The target is the protein component of ribonuclease P from Verrucomicrobiota: MRFGKINRLRLAKDFELVKADSTKADCSAFVFYLRPAPERGFSRLAVVTGRRIGCAVERNRARRIIREIFRKTAPEFETACDIIVFMRRGWEKFDFRALEAKFAKAARRALSQKRDAKI

The starting design is a 93-residue minibinder: QSEEEYEAMNKLVEEAYKFSKEDPGKLKYMFLDIDMENGSIKSAHTTLEIDWDGKLFELFKDEKTKKYVVMDENGNKTEFDSAEDAFNYVKSQ

Structure prediction before any mutation:
């Protein structure tokens, strides 16, 4: 019990810290958060789905699409990033290329803003 | 029960971090599924996906066997008693 409770809070706490420190973008189909993490050496992606976006099959499809987009886009990043994507109802109205373009644009803007803020 | 799933995911994530430090540059990314309810994380994820040295693996704990499973990109499954053993296998591939 005690270790399980502590470990559960650790993942939840990490998620909230990333979200709070991230640059946010509203991409219509999803909300996008990005925090640079240059010291970690690898990127992390979390895709958040709520019950309002669809059934389990539809939610899994959304996650797989965003994961594939991330894998195609991440090699272009100059640094490791923590990314959180909140899927929104209606995401399925956008085809793969539209979702990919939204993701890449949001990432480019977030990385440009964080780079400019460093001194 | 959901506590067991969350604990298993924490162990897998902790091992991923440990192994990424031992072999810098091998872990390319980590993907976590998050299920939300009422604006809060509702449940632990049951599957971790990683890109290790350009190869894709899915890791999870099977609820029936209580074993850690590594699934490769061909769908082949291998079982282990611990998250550490699962990552030793990934590293050896």
């Amino acid at each position: 019990m005690r270790f399980g409770k502590i470990n559960r809070l650790r993942l939840a706490k990490d998620f909230e810290l990333v979200k709070a420190d991230s640059t946010k973008a509203d991409c219509s189909a999803f909300v996008f958060y990005l925090r640079p993490a240059p010291e970690r050496g690898f990127s992390r992606l979390a895709v958040v789905t709520g019950r309002r976006i669809g059934c389990a099959v539809e939610r899994n499809r959304a996650r797989r699409i965003i994961r594939e987009i991330f894998r195609k886009t991440a090699p272009e990043f100059e640094t490791a990033c923590d990314i959180i994507v909140f899927m929104r109802r209606g995401w399925e109205k956008f085809d793969f290329r539209a979702l990919e373009a939204k993701f890449a644009k949001a990432a480019r803007r977030a990385l440009s803003q964080k780079r400019d803020a460093k001194i | 029960q959901s506590e067991e799933e969350y604990e298993a995911m924490n162990k897998l994530v902790e091992e991923a971090y440990k192994f990424s430090k031992e072999d810098p540059g091998k872990l390319k990314y980590m993907f976590l599924d998050i299920d939300m309810e009422n604006g809060s994380i509702k449940s632990a994820h049951t599957t971790l996906e990683i890109d290790w040295d350009g190869k894709l693996f899915e890791l999870f704990k099977d609820e029936k066997t209580k074993k850690y499973v590594v699934m490769d990109e061909n769908g082949n499954k291998t079982e282990f008693d611990s998250a550490e053993d699962a990552f030793n296998y990934v590293k050896s591939q």

All structures here are computer predictions, and so are the effects on binding; nothing has been measured.

The binder lays its first strand along the target strand running from S43 to V47, pairing backbone with backbone. Its first helix reaches from target N7 and L11 to target F42 and R44. Each round mutates the parent, meaning the best design so far, and is compared with it.

In round 1, binder Y17 rests on target F42 and hydrogen-bonds to R44, while binder F31 lies against target L45, V47 and R67. Do Y17W and F31D together make a better, worse or equivalent binder?

A far worse one, by prediction, with no reliable binding pose. Aspartate may put a charge where a nonpolar ring fits, and tryptophan lacks tyrosine's hydroxyl, but their effects cannot be separated.

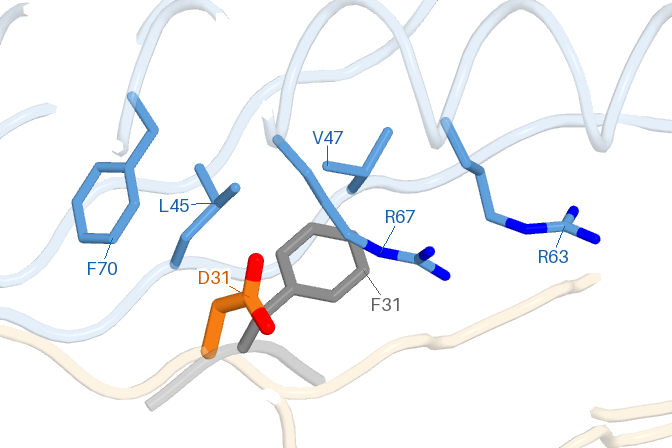
F31D beside target L45, V47, R63, R67 and F70, with the old side chain gray, the new one orange and the target's residues blue. Each close-up shows one of several predicted models, with close polar atoms joined by dashes; the text goes by what most predictions agree on, which may be fewer bonds.

Should we expect F31P alone, replacing that same ring on the first strand, to leave binding intact or change it?

Predicted binding changes greatly for the worse, again without a dependable pose. Proline removes the ring and probably distorts the strand that pairs with the target.

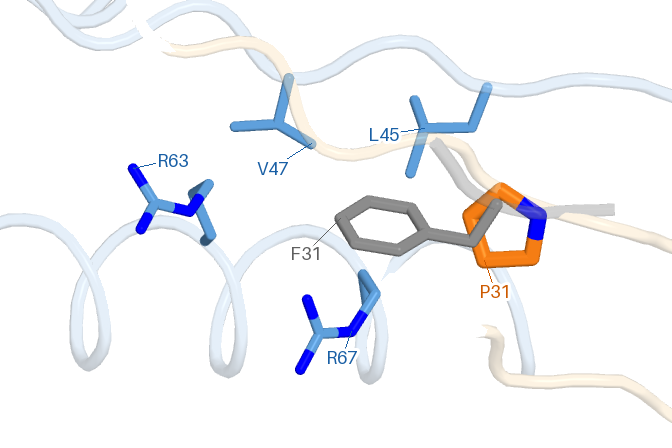
F31P with target L45, V47, R63 and R67.

Binder E3, early in the first helix, only grazes target M1, G4, K5 and R8. Does E3R raise, lower or preserve binding?

It preserves it in the model. The arginine makes no lasting target contact, so this position seems too peripheral here for a charge reversal to matter. The parent stays.

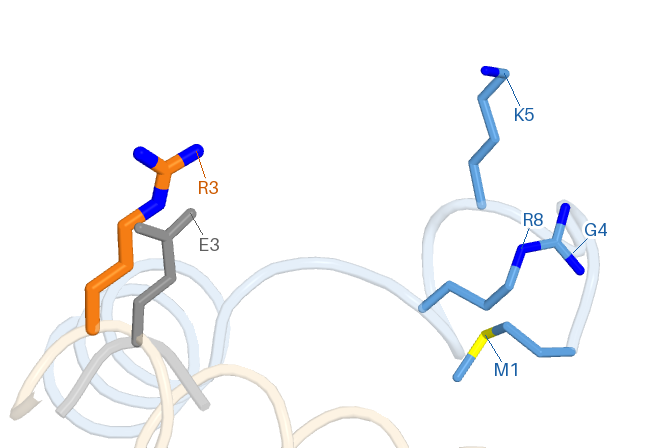
E3R with target M1, G4, K5 and R8.

On the first strand, binder I34 touches target F15 and A46, and binder M36 touches target V48 and F86. Will the target be bound less tightly after I34H and M36A?

Yes, less tightly, the prediction says. Histidine keeps target F15 and the backbone bond to V47 but loses A46. Alanine gains a backbone bond to target T49 but gives up methionine's packing. The combined loss of nonpolar contact is a likely cause.

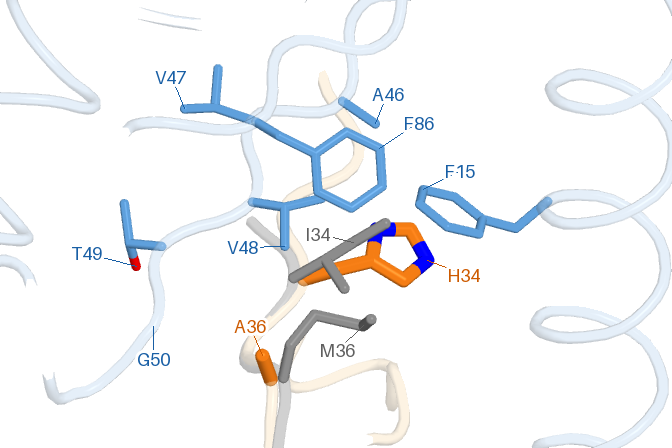
I34H and M36A with target F15, the stretch from A46 to G50, and F86.

Binder Y6 nestles against target N7, R8 and L11, hydrogen-bonding to the nearby backbone, and binder L27 leans from a loop onto target F42. What is the expected outcome of Y6A with L27N?

Probably diminished binding. Alanine merely brushes target N7, while asparagine still meets F42. Lost bulk at position 6, a polar group against the target's ring, or both could be responsible.

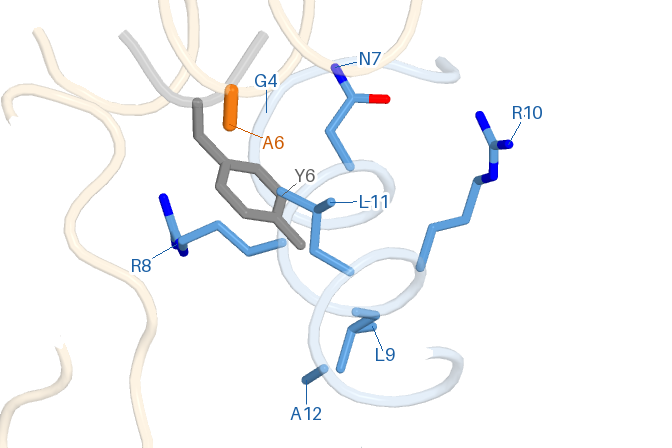
Y6A with target G4 and N7 through A12.

Binder E37, at the end of the first strand, has no steady target contact. If we introduce E37D, should the binder improve?

Yes, improvement is expected, and this becomes the parent. Aspartate forms a salt bridge with target R51, which plausibly secures the strand's end. Packing also shifts, with binder F31 reaching target F70 and binder L32 reaching target L11.

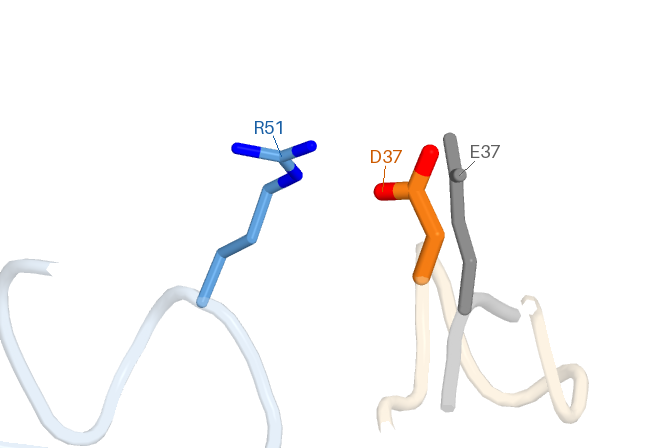
E37D with target R51.

Binder L32 now sits against target L11 and F15, its backbone bonded to target L45 and V47. Is the L32N variant better, worse or equivalent?

Worse, as modelled. Asparagine keeps target L11 and the bond to L45, but loses F15 and the bond to V47. A polar amide seems poorly suited to this greasy patch.

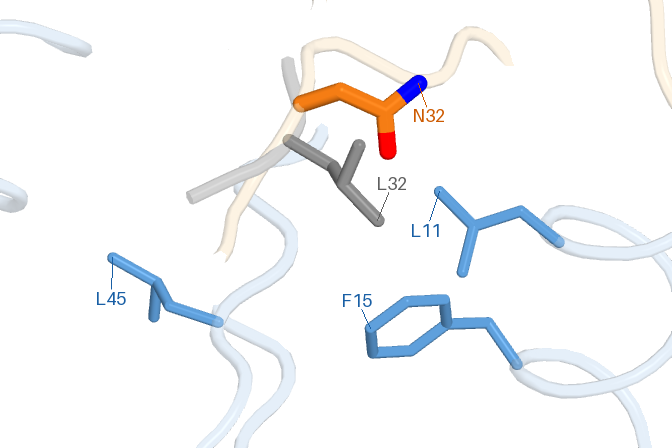
L32N with target L11, F15 and L45.

Round 8 combines E3Y, Y17W and L32V. Binder E3 skims target K5, Y17 meets target F42 and R44, and L32 covers target L11 and F15. Should we expect binding to hold or change?

It is predicted to change sharply for the worse, and no trustworthy pose emerges. Y17W also features in round 1, which makes it a suspect, but it is not tested alone.

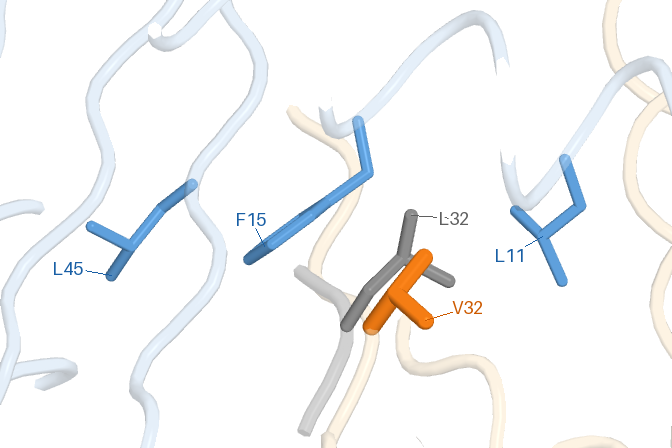
L32V with target L11, F15 and L45.

Binder M30 lies on target F42 and R44, with backbone bonds to target S43 and L45. Does M30K raise, lower or preserve binding?

It lowers computed binding drastically, leaving no credible pose. Lysine likely brings a positive charge into a sheltered spot beside target R44.

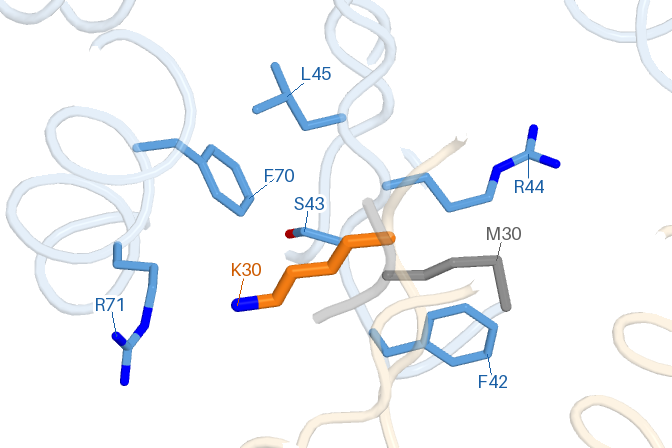
M30K, overlaid on the parent's pose, with target F42 through L45, F70 and R71.

Binder S20, in the first helix, touches target F42, while loop residue N38 has no regular partner on the target. Will the target be held less tightly after S20A and N38Y?

No, far more tightly by prediction, and both mutations enter the parent. Alanine still meets target F42, and tyrosine just grazes target R52. Alanine may suit the helix and the neighboring ring better than serine, but the contacts do not explain so large a gain or say which mutation earns it.

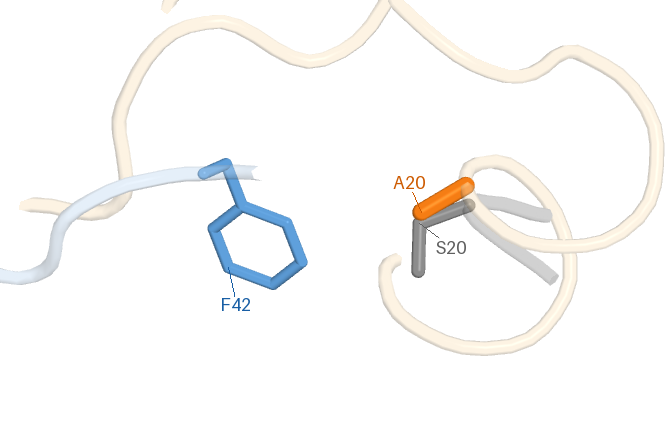
S20A with target F42.

In this parent, binder L32 touches target A46, I34 touches target F15 and V48, and E49, on the second strand, forms a salt bridge with target R71. What should we expect from L32V, I34T and E49N together?

Probably much diminished binding. The pose shifts, although the backbone bonds at binder positions 32 and 34 survive. Valine meets target L11, threonine loses isoleucine's packing, and asparagine trades the bridge for a glancing contact with target R67. Backbone pairing alone appears insufficient.

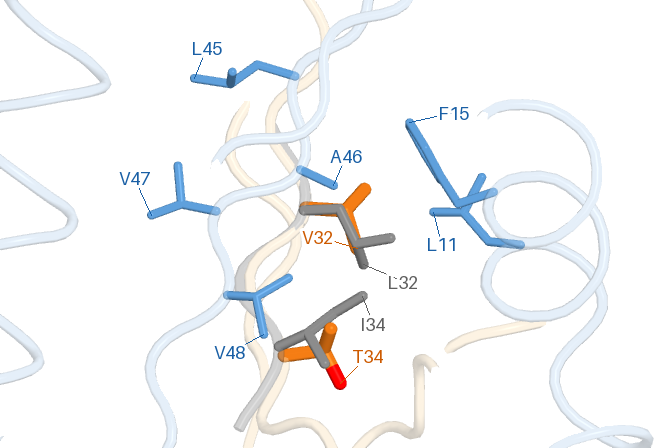
I34T and L32V with target L11, F15 and L45 through V48.

Binder Y6 rests on target R8 and L11, and binder N10 hydrogen-bonds to target N7. Should Y6F with N10D improve the binder?

No, expect no meaningful change, so the parent stays. Phenylalanine keeps target R8 but loses L11, while aspartate touches target N7 and pairs with R10. Gains and losses may cancel.

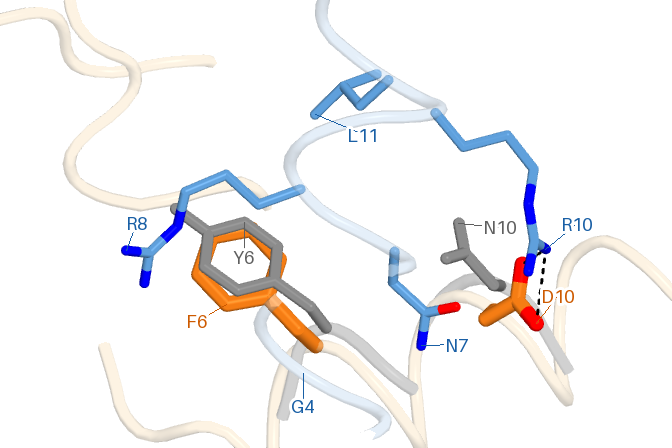
Y6F and N10D with target G4, N7, R8, R10 and L11.

Binder M30 still lies against target F42 and R44. Does M30I give a better, worse or equivalent binder?

An equivalent one in the prediction, and it is not kept. Isoleucine loses target R44 but retains F42 and the backbone bonds. Alongside M30K, this suggests that nonpolar character matters more here than exact shape.

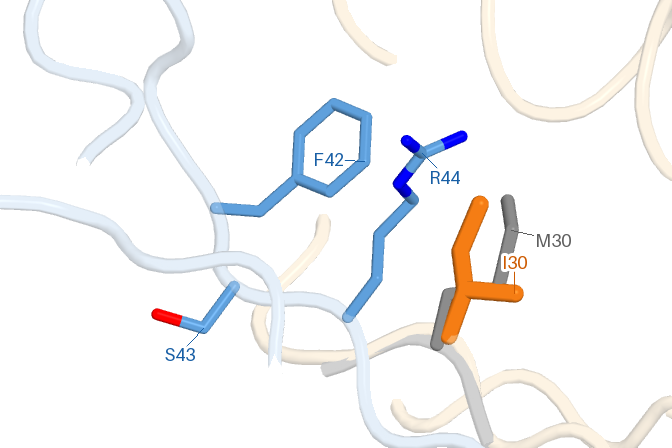
M30I with target F42, S43 and R44.

Binder D35 hydrogen-bonds to target T49 and forms salt bridges with R59 and R63, while binder Y6 touches target R8 and L11. Should Y6R with D35E leave binding intact or change it?

Predicted binding stays intact, and the parent is unchanged. Glutamate keeps the bridges, though not the bond to target T49. Arginine lies along target R8 despite their like charges, so position 6 may accept various large side chains.

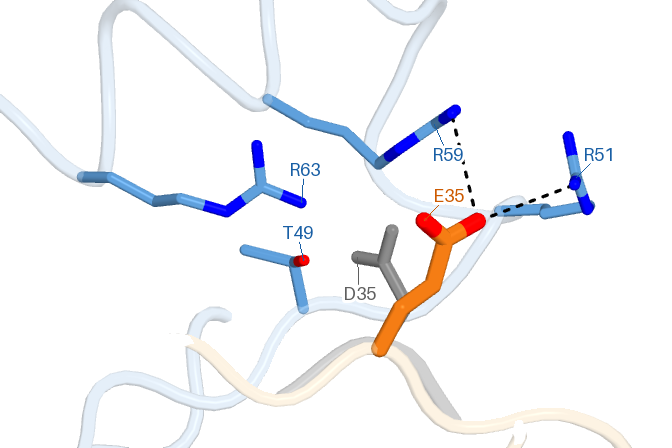
D35E with target T49, R51, R59 and R63.

Binder Y38 only brushes target R52, and binder T46 and K66, on the second and fourth strands, make no steady target contact. Do Y38D, T46V and K66E together raise, lower or preserve binding?

They raise it in the model, and all three are carried forward. Valine now packs against target L11, while neither new acid finds a consistent partner. Added nonpolar contact may help, as may extra negative charge facing a basic target, but no mutation is isolated.

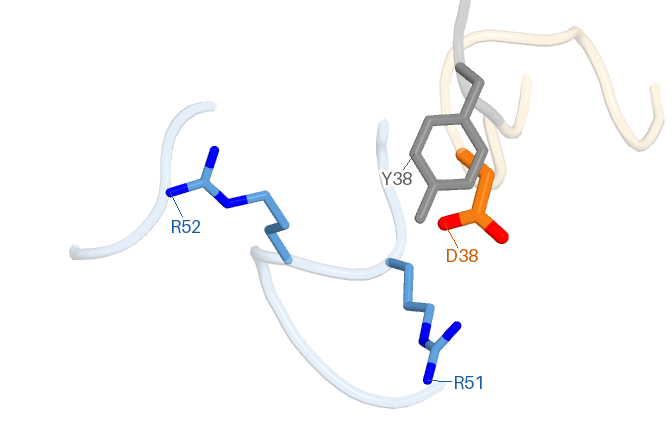
Y38D with target R51 and R52.

Binder D37 lies against target R51 and forms a salt bridge with it. Will the target be bound less tightly after D37E?

No, about equally tightly by prediction, so aspartate stays. Glutamate makes the same contacts, which suggests that the earlier gain reflects reaching target R51, something either acid can do in this background.

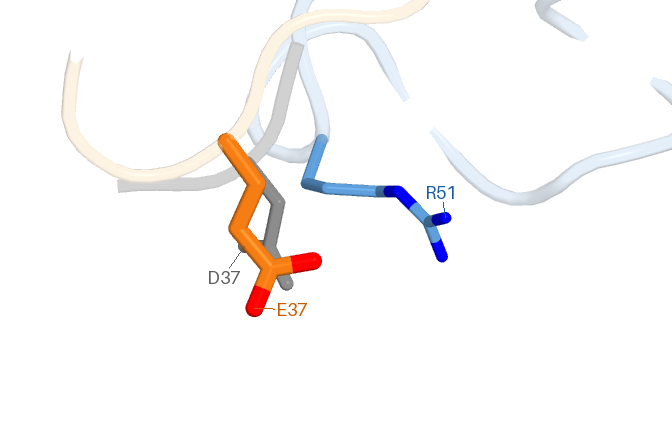
D37E with target R51.

The best design overall comes from round 15. It carries S20A, E37D, N38D, T46V and K66E, and is predicted to bind far better than the start, with a confidently modelled interface: QSEEEYEAMNKLVEEAYKFAKEDPGKLKYMFLDIDMDDGSIKSAHVTLEIDWDGKLFELFKDEKTEKYVVMDENGNKTEFDSAEDAFNYVKSQ

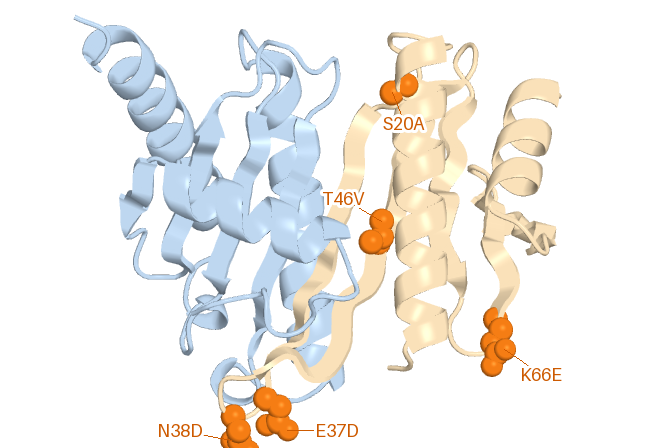
The final complex, with the target pale blue, the binder pale orange and side chains that differ from the start as orange spheres.

So what does this target want? The predictions favor a binder strand paired with target S43 through R51 and lined with nonpolar side chains: methionine or isoleucine at binder position 30, phenylalanine at 31 and leucine at 32. Mutations made in groups also point to keeping binder I34 and M36.

Around that core, the predictions favor acids at binder 35 and 37, facing target R59, R63 and R51. The best design also sets binder E49 against target R71, Y17 and A20 against target F42, V46 against target L11 and a large side chain at binder position 6, though none of these is tested alone.

The changes to avoid, by prediction, are proline at binder 31, lysine at 30 and asparagine at 32. Other polar replacements in the strand's nonpolar core, and tryptophan at 17, are suspect as well.